Side-chain substitutions in a nanobody against a helix-turn-helix regulator

The target, a helix-turn-helix transcriptional regulator from Phascolarctobacterium: MLLTINQTALALLMASKALTQGELLEQANISQAVIKRIQSGKPIKPVTVGKIASALNCTPAEIVA

The starting nanobody: QVQLVESGGGLVQAGGSLRLSCAASGSISDFYSMGWYRQAPGKQRELVATIDDDGDTDYADSVKGRFTISRDNAKNTVYLQMNSLKPEDTAVYYCRHVDYYYRGYTSYWGQGTQVTVSS

Backbone model:
């Protein structure tokens, strides 16, 4: 099962924490390919959502469409 | 706590190959990822490759097709096979381990190993 990121929610969380895209990638230990997939609206694995949520100190529900 | 020991760096001619190793020890989470980063003098540290606890890999565009990350679960060791090396690959390479928690993460870094690619 794959999940789609709520890109608006993700952007707002990053803005609230003053994080750049580069800082998010480093904190979550994910590649630019993952971000490109998210930005294209393509779904990603639930575990990848979990890694992003952990890096943002939020829950997966807060960033899933 | 996780300790990381890198090895395998060195001097190599352009077009050559090197294999980096990163041995992890200590209390390793069930939800983690590992990766290799590099930092050239005067530049920001950049991601090179990642490998997840389920074995999925990902790469920076600049190394795709030339570098391969792999893991030996029995040894808790991650490898970076670097082929077709270019002078622009010259950098200190760092192994990183990230443990993920419900809210938050913990990151561990190795000491770094120098890779120098001469023309």
């Amino acid at each position: 099962m794959l999940l789609t990121i709520n890109q608006t929610a993700l952007a707002l969380l990053m803005a609230s924490k003053a994080l750049t895209q580069g800082e998010l990638l480093e904190q979550a230990n994910i590649s630019q390919a993952v971000i490109k997939r998210i930005q294209s609206g393509k779904p990603i694995k639930p575990v990848t959502v979990g890694k992003i949520a952990s890096a943002l100190n939020c829950t997966p529900a807060e960033i899933v469409a | 706590q996780v300790q990381l020991v890198e090895s395998g760096g060195g001097l190599v001619q352009a077009g050559g190959s090197l294999r980096l190793s990163c041995a992890a020890s200590g209390s390793i989470s069930d939800f983690y990822s590992m990766g290799w980063y590099r930092q050239a003098p005067g530049k920001q540290r950049e991601l090179v490759a990642t490998i997840d606890d389920d074995g999925d890999t990902d790469y920076a565009d600049s190394v795709k097709g030339r570098f391969t990350i792999s893991r030996d679960n029995a040894k808790n060791t991650v490898y970076l096979q670097m082929n077709s090396l270019k002078p622009e690959d010259t950098a200190v390479y760092y192994c990183r381990h990230v443990d993920y928690y419900y809210r938050g993460y913990t990151s561990y870094w190795g000491q770094g190993t120098q890779v120098t690619v001469s023309s």

The site comprised target residues Glu26 to Lys36 and Lys45 to Thr59, spanning helices and adjoining loops. The nanobody met it with all three CDRs and several framework residues. Numbering is sequential along each chain rather than by an antibody scheme. All structures and binding outcomes were computed, not measured. Each trial altered the incumbent, the best nanobody up to that point, and was compared with it.

1. Y59S + R96T was predicted to bind much more weakly, and the starting design remained the incumbent. Tyr59 in CDR2 had only grazed target Ser31, whereas Arg96 in CDR3 had lain against target Glu26 and hydrogen-bonded to its backbone. The variant could not be placed reliably. Threonine probably lacked arginine's reach, but the two substitutions were not separated.

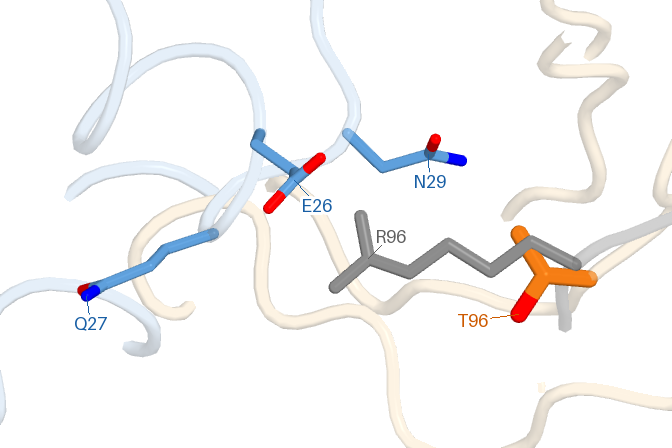
R96T laid onto the earlier pose near target Glu26, Gln27 and Asn29, with the old side chain gray, the new one orange and the target's residues blue. The close-ups each come from a single predicted structure, whose polar contacts are dashed; only those that persist from model to model count as bonds in the text.

2. With G35N, predicted binding was much weaker, and the substitution was dropped. Gly35 in CDR1 had made slight contact with target Asn29, and no dependable complex emerged with asparagine. Glycine has no side chain, so it may have left space that the interface needed.

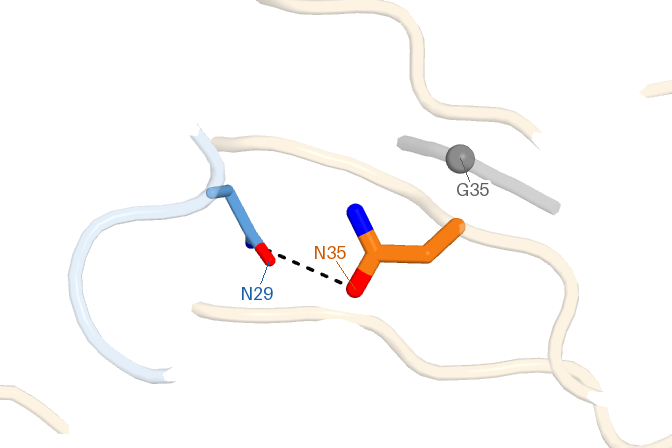
G35N beside target Asn29.

3. M34F + G104S was predicted to bind more tightly and became the incumbent. In CDR1, Met34 had merely brushed target Asn29, while Phe34 made a backbone hydrogen bond to it. In CDR3, Ser104 gave up glycine's backbone bond to target Ser54, but neighboring Arg103 gained a backbone bond to target Asn57 and contacts with Cys58 and Thr59. The loops may have settled more favorably, though neither substitution could be credited alone.

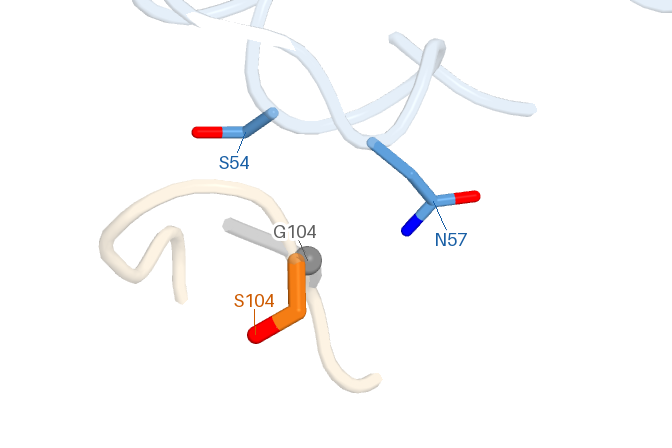
G104S beside target Ser54 and Asn57.

4. Y100F + S104E weakened predicted binding and was not kept. Tyr100 in CDR3 had hydrogen-bonded to the backbone of target Ala28. Phenylalanine, lacking the hydroxyl, lost that bond while resting against target Ala28, Lys51 and Ser54. Glu104, like serine, lay at the margin of target Ser54 and Asn57. Elsewhere, binder Asp53 gained a salt bridge to target Lys51, and binder Arg103 lost one to target Glu62.

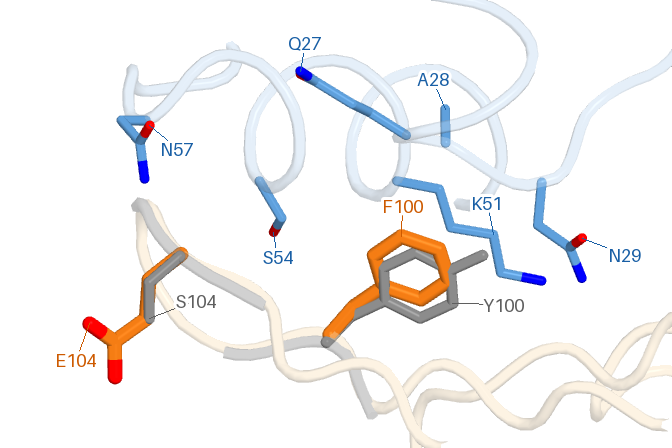
Y100F + S104E with target Ala28, Lys51, Ser54 and Asn57.

5. G35D + Y59W was predicted to bind far more weakly and was discarded. The original residues had lightly touched target Asn29 and Ser31, respectively, and the variant's position was uncertain. Crowding at position 35 would agree with trial 2, although the bulky tryptophan could also have contributed.

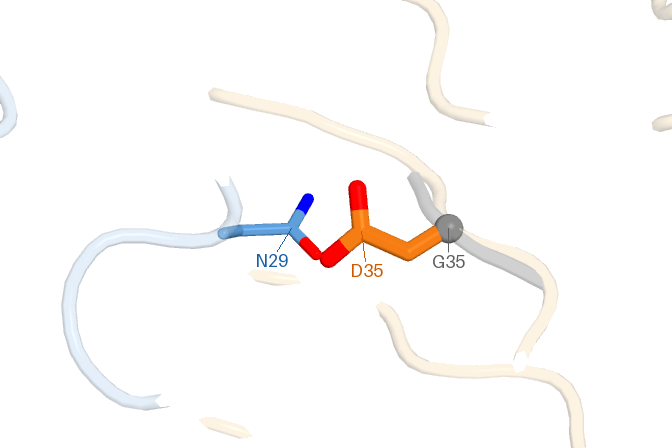
G35D laid onto the earlier pose beside target Asn29.

6. For Y101L + R103K, the prediction was much weaker binding, so the incumbent stood. Tyr101 in CDR3 had made a backbone hydrogen bond to target Ser54. Arg103 had lain along target Asn57, Cys58 and Thr59 and paired with Glu62. No reliable arrangement was found for the variant. Lysine keeps the charge but lacks arginine's flat guanidinium group, which may have mattered, as may the loss of the tyrosine ring.

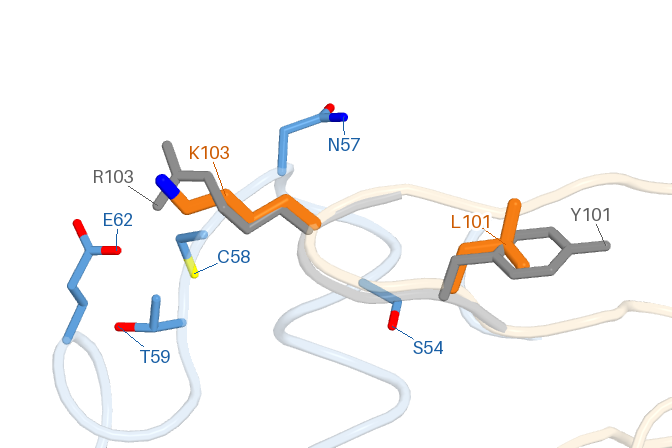
Y101L + R103K with target Ser54, Asn57, Cys58, Thr59 and Glu62.

7. G35R was predicted to bind much more weakly and was set aside. The light contact between glycine and target Asn29 gave way to an unresolved complex. Neutral, acidic and basic replacements had now all accompanied large losses, suggesting a problem of space rather than charge.

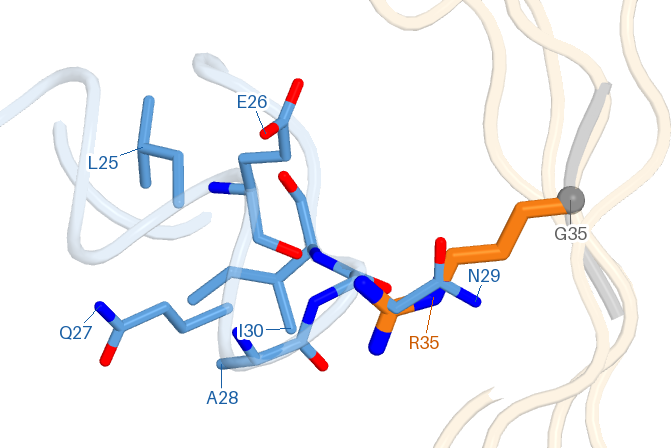
G35R laid onto the earlier pose beside target Leu25 to Ile30.

8. Y100F alone was predicted to bind more weakly, leaving the incumbent in place. The ring still met target Ala28, Lys51 and Ser54, but the bond to the Ala28 backbone vanished, as did the salt bridge from binder Arg103 to target Glu62. New bonds from binder Tyr32 and Asp53 to target Lys51 did not compensate. This pointed to the tyrosine hydroxyl and could account for trial 4 without implicating Glu104.

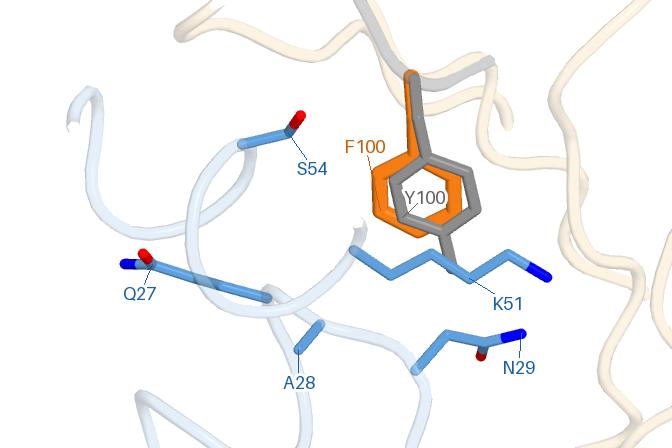
Y100F with target Ala28, Lys51 and Ser54.

9. D53Q gave tighter predicted binding and was carried forward. Asp53 in CDR2 had no persistent target contact, while glutamine just reached target Val47. A neutral amide may suit that nonpolar neighbor better than a carboxylate, but so slight a contact explained little. The gain came despite loss of the salt bridge between binder Arg103 and target Glu62.

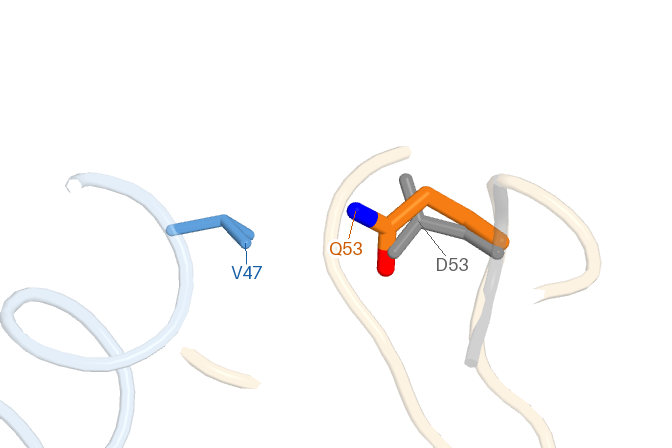
D53Q beside target Val47.

10. T50K was predicted to bind much more weakly and was rejected. Thr50 in CDR2 had sat against target Asn29, and the lysine variant found no dependable position. A long, charged side chain probably fitted poorly among the binder residues already surrounding that asparagine.

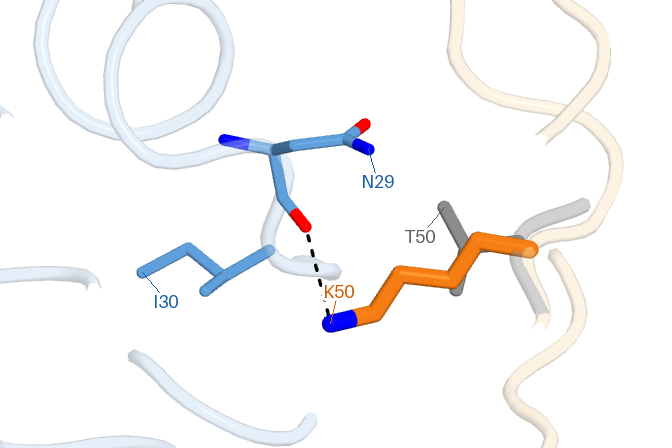
T50K beside target Asn29 and Ile30.

11. Predicted binding was far weaker with Y100F + Y105D, and neither was retained. Besides removing the hydroxyl that bonded to target Ala28, the pair replaced a CDR3 ring lying against target Gln27, Ser54 and Ala55. The complex could not be modelled with confidence. The loss exceeded that from Y100F alone in the previous incumbent, suggesting that a carboxylate was poorly suited to this uncharged patch.

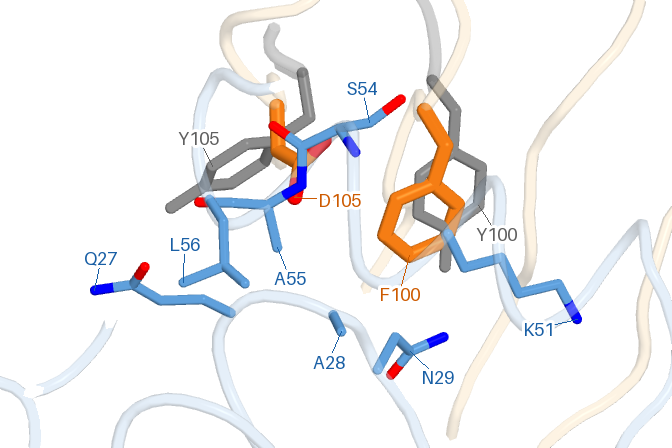
Y100F + Y105D laid onto the earlier pose near target Gln27, Ala28, Lys51, Ser54 and Ala55.

12. Y105L was predicted to bind more tightly and became the incumbent. Leucine kept the contacts with target Ser54 and Ala55 but relinquished Gln27. Binder Arg96 gained a hydrogen bond to the Gln27 backbone while losing its close packing with target Glu26, and binder Phe34 regained its backbone bond to target Asn29. The smaller nonpolar side chain may have covered Ala55 while making room for the arginine.

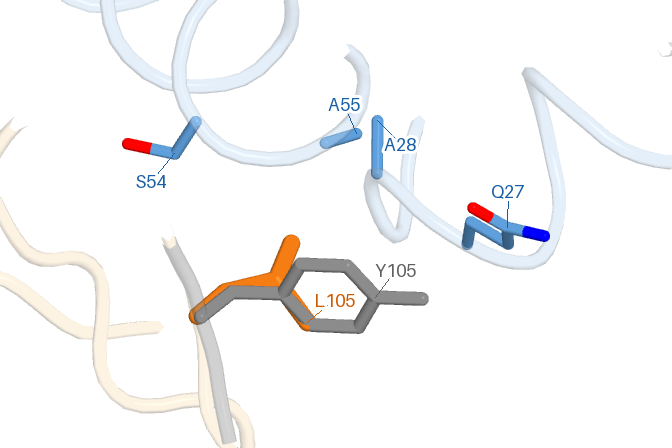
Y105L with target Gln27, Ala28, Ser54 and Ala55.

13. D52Q made predicted binding much weaker and was dropped. Asp52 in CDR2 had formed a salt bridge with target Lys51, which neutral glutamine cannot reproduce, and the variant had no trustworthy placement. Both the lost charge and the added length may have mattered.

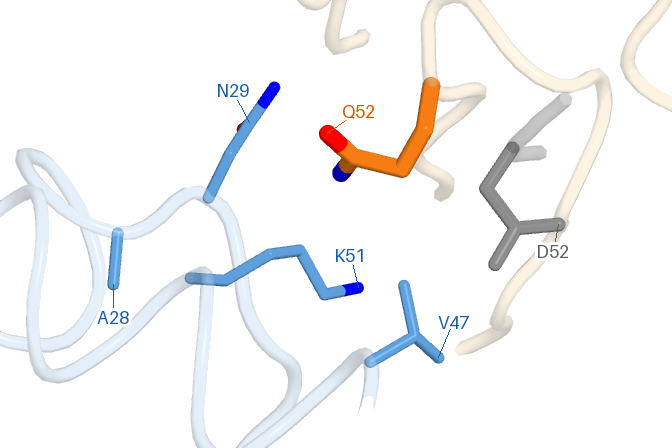
D52Q with target Ala28, Asn29, Val47 and Lys51.

14. D52E + L105H was predicted to bind far more weakly, so the incumbent was unchanged. Glutamate preserved the charge facing target Lys51 but added a methylene, while histidine put a polar ring where leucine had met target Ser54 and Ala55. The binding arrangement was uncertain. The salt bridge may have required aspartate's shorter reach, but histidine could equally have caused the loss.

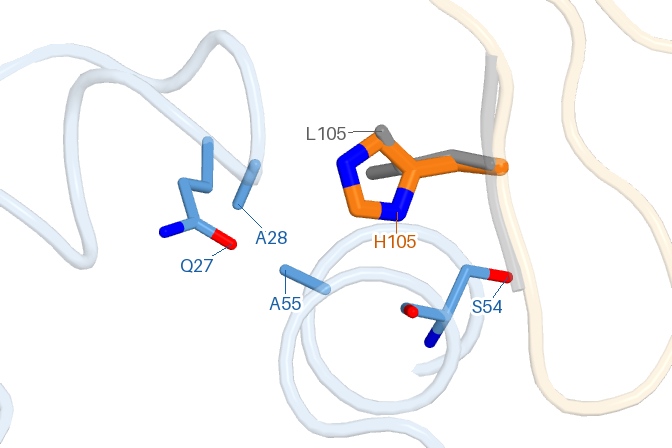
L105H with target Gln27, Ala28, Ser54 and Ala55.

15. F31D + S104A was predicted to bind more weakly and was not adopted. Phe31 in CDR1 had covered target Val47, Gly50 and Lys51, whereas aspartate made no lasting contact, even with the lysine. Ala104 preserved the backbone bond to target Ser54 that Ser104 made in this incumbent. Lost nonpolar packing at position 31 was therefore the likelier cause, though it was not isolated.

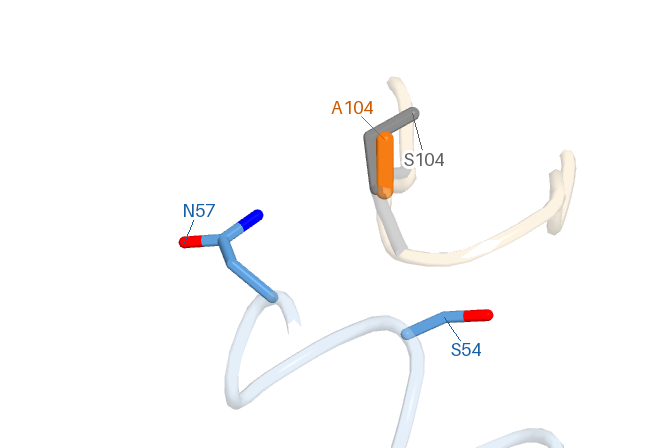
S104A beside target Ser54 and Asn57.

16. With Y100R, the nanobody was predicted to bind much more weakly, and tyrosine was retained. It had bonded to the target's Ala28 backbone and rested against Lys51 and Ser54, and the arginine variant could not be positioned reliably. Losing the ring and placing a positive charge beside Lys51 could explain why this cost more than phenylalanine had.

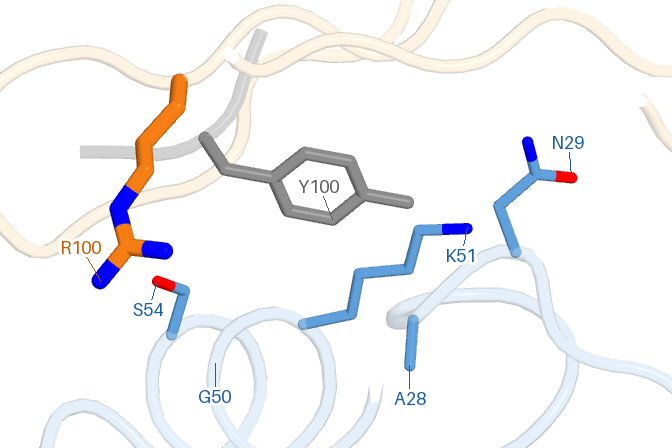
Y100R with target Ala28, Asn29, Gly50, Lys51 and Ser54.

17. Y101V was predicted to bind much more weakly and was discarded. Valine kept tyrosine's backbone hydrogen bond to target Ser54, so the contacts did not explain the loss. Together with trial 6, the result suggested that the aromatic ring might support the shape of CDR3.

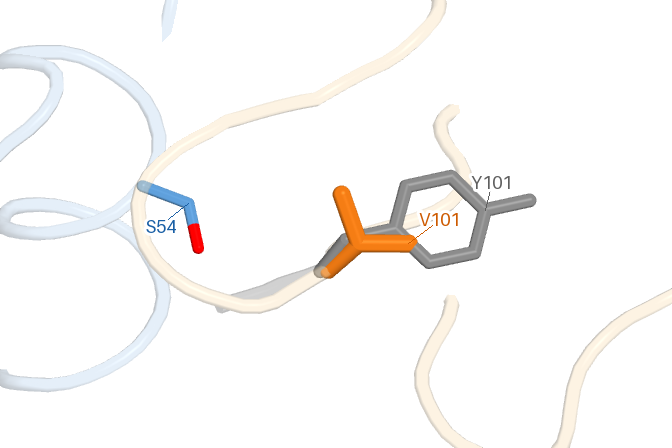
Y101V beside target Ser54.

The best design was the incumbent from trial 12, carrying M34F + D53Q + G104S + Y105L. It had a confidently modelled interface and was predicted to bind much more tightly than the starting nanobody.

The final sequence: QVQLVESGGGLVQAGGSLRLSCAASGSISDFYSFGWYRQAPGKQRELVATIDQDGDTDYADSVKGRFTISRDNAKNTVYLQMNSLKPEDTAVYYCRHVDYYYRSLTSYWGQGTQVTVSS

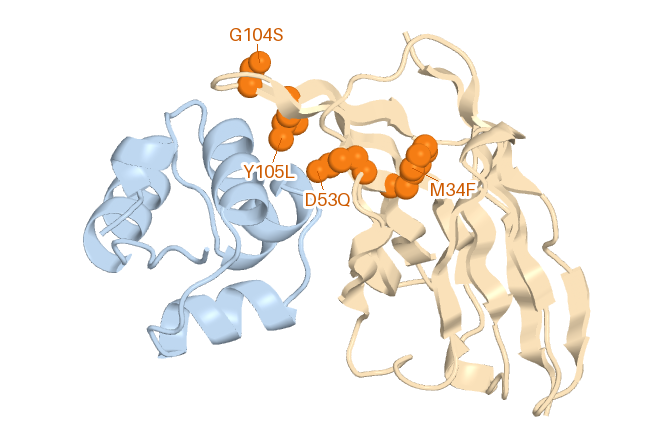
The whole final complex, with the target pale blue, the binder pale orange and the side chains that differ from the start as orange spheres.

The predictions favored a close fit around target Asn29, with hydrogen bonds from binder Ser33, Tyr37 and the Phe34 backbone, a compact Thr50 and no side chain at position 35. At target Lys51 they favored the binder's short, acidic Asp52, with Phe31 covering the adjacent Val47 and Gly50 and neutral Gln53 at the edge. In CDR3 they favored tyrosine at 100, whose hydroxyl reached the target's Ala28 backbone, tyrosine at 101 and leucine at 105 against target Ala55. Binder Arg96 and Arg103 bonded to the target's backbone, and Ser104 to target Ser54, though none was varied alone. Salt bridges from binder Arg45, Asp56 and Asp61 to target Glu26, Lys45 and Lys36, respectively, persisted but went untested. The predictions argued against added bulk near target Asn29, against removing the aspartate or adding positive charge beside Lys51 and, less certainly, against charged or polar replacements at binder positions 31 and 105.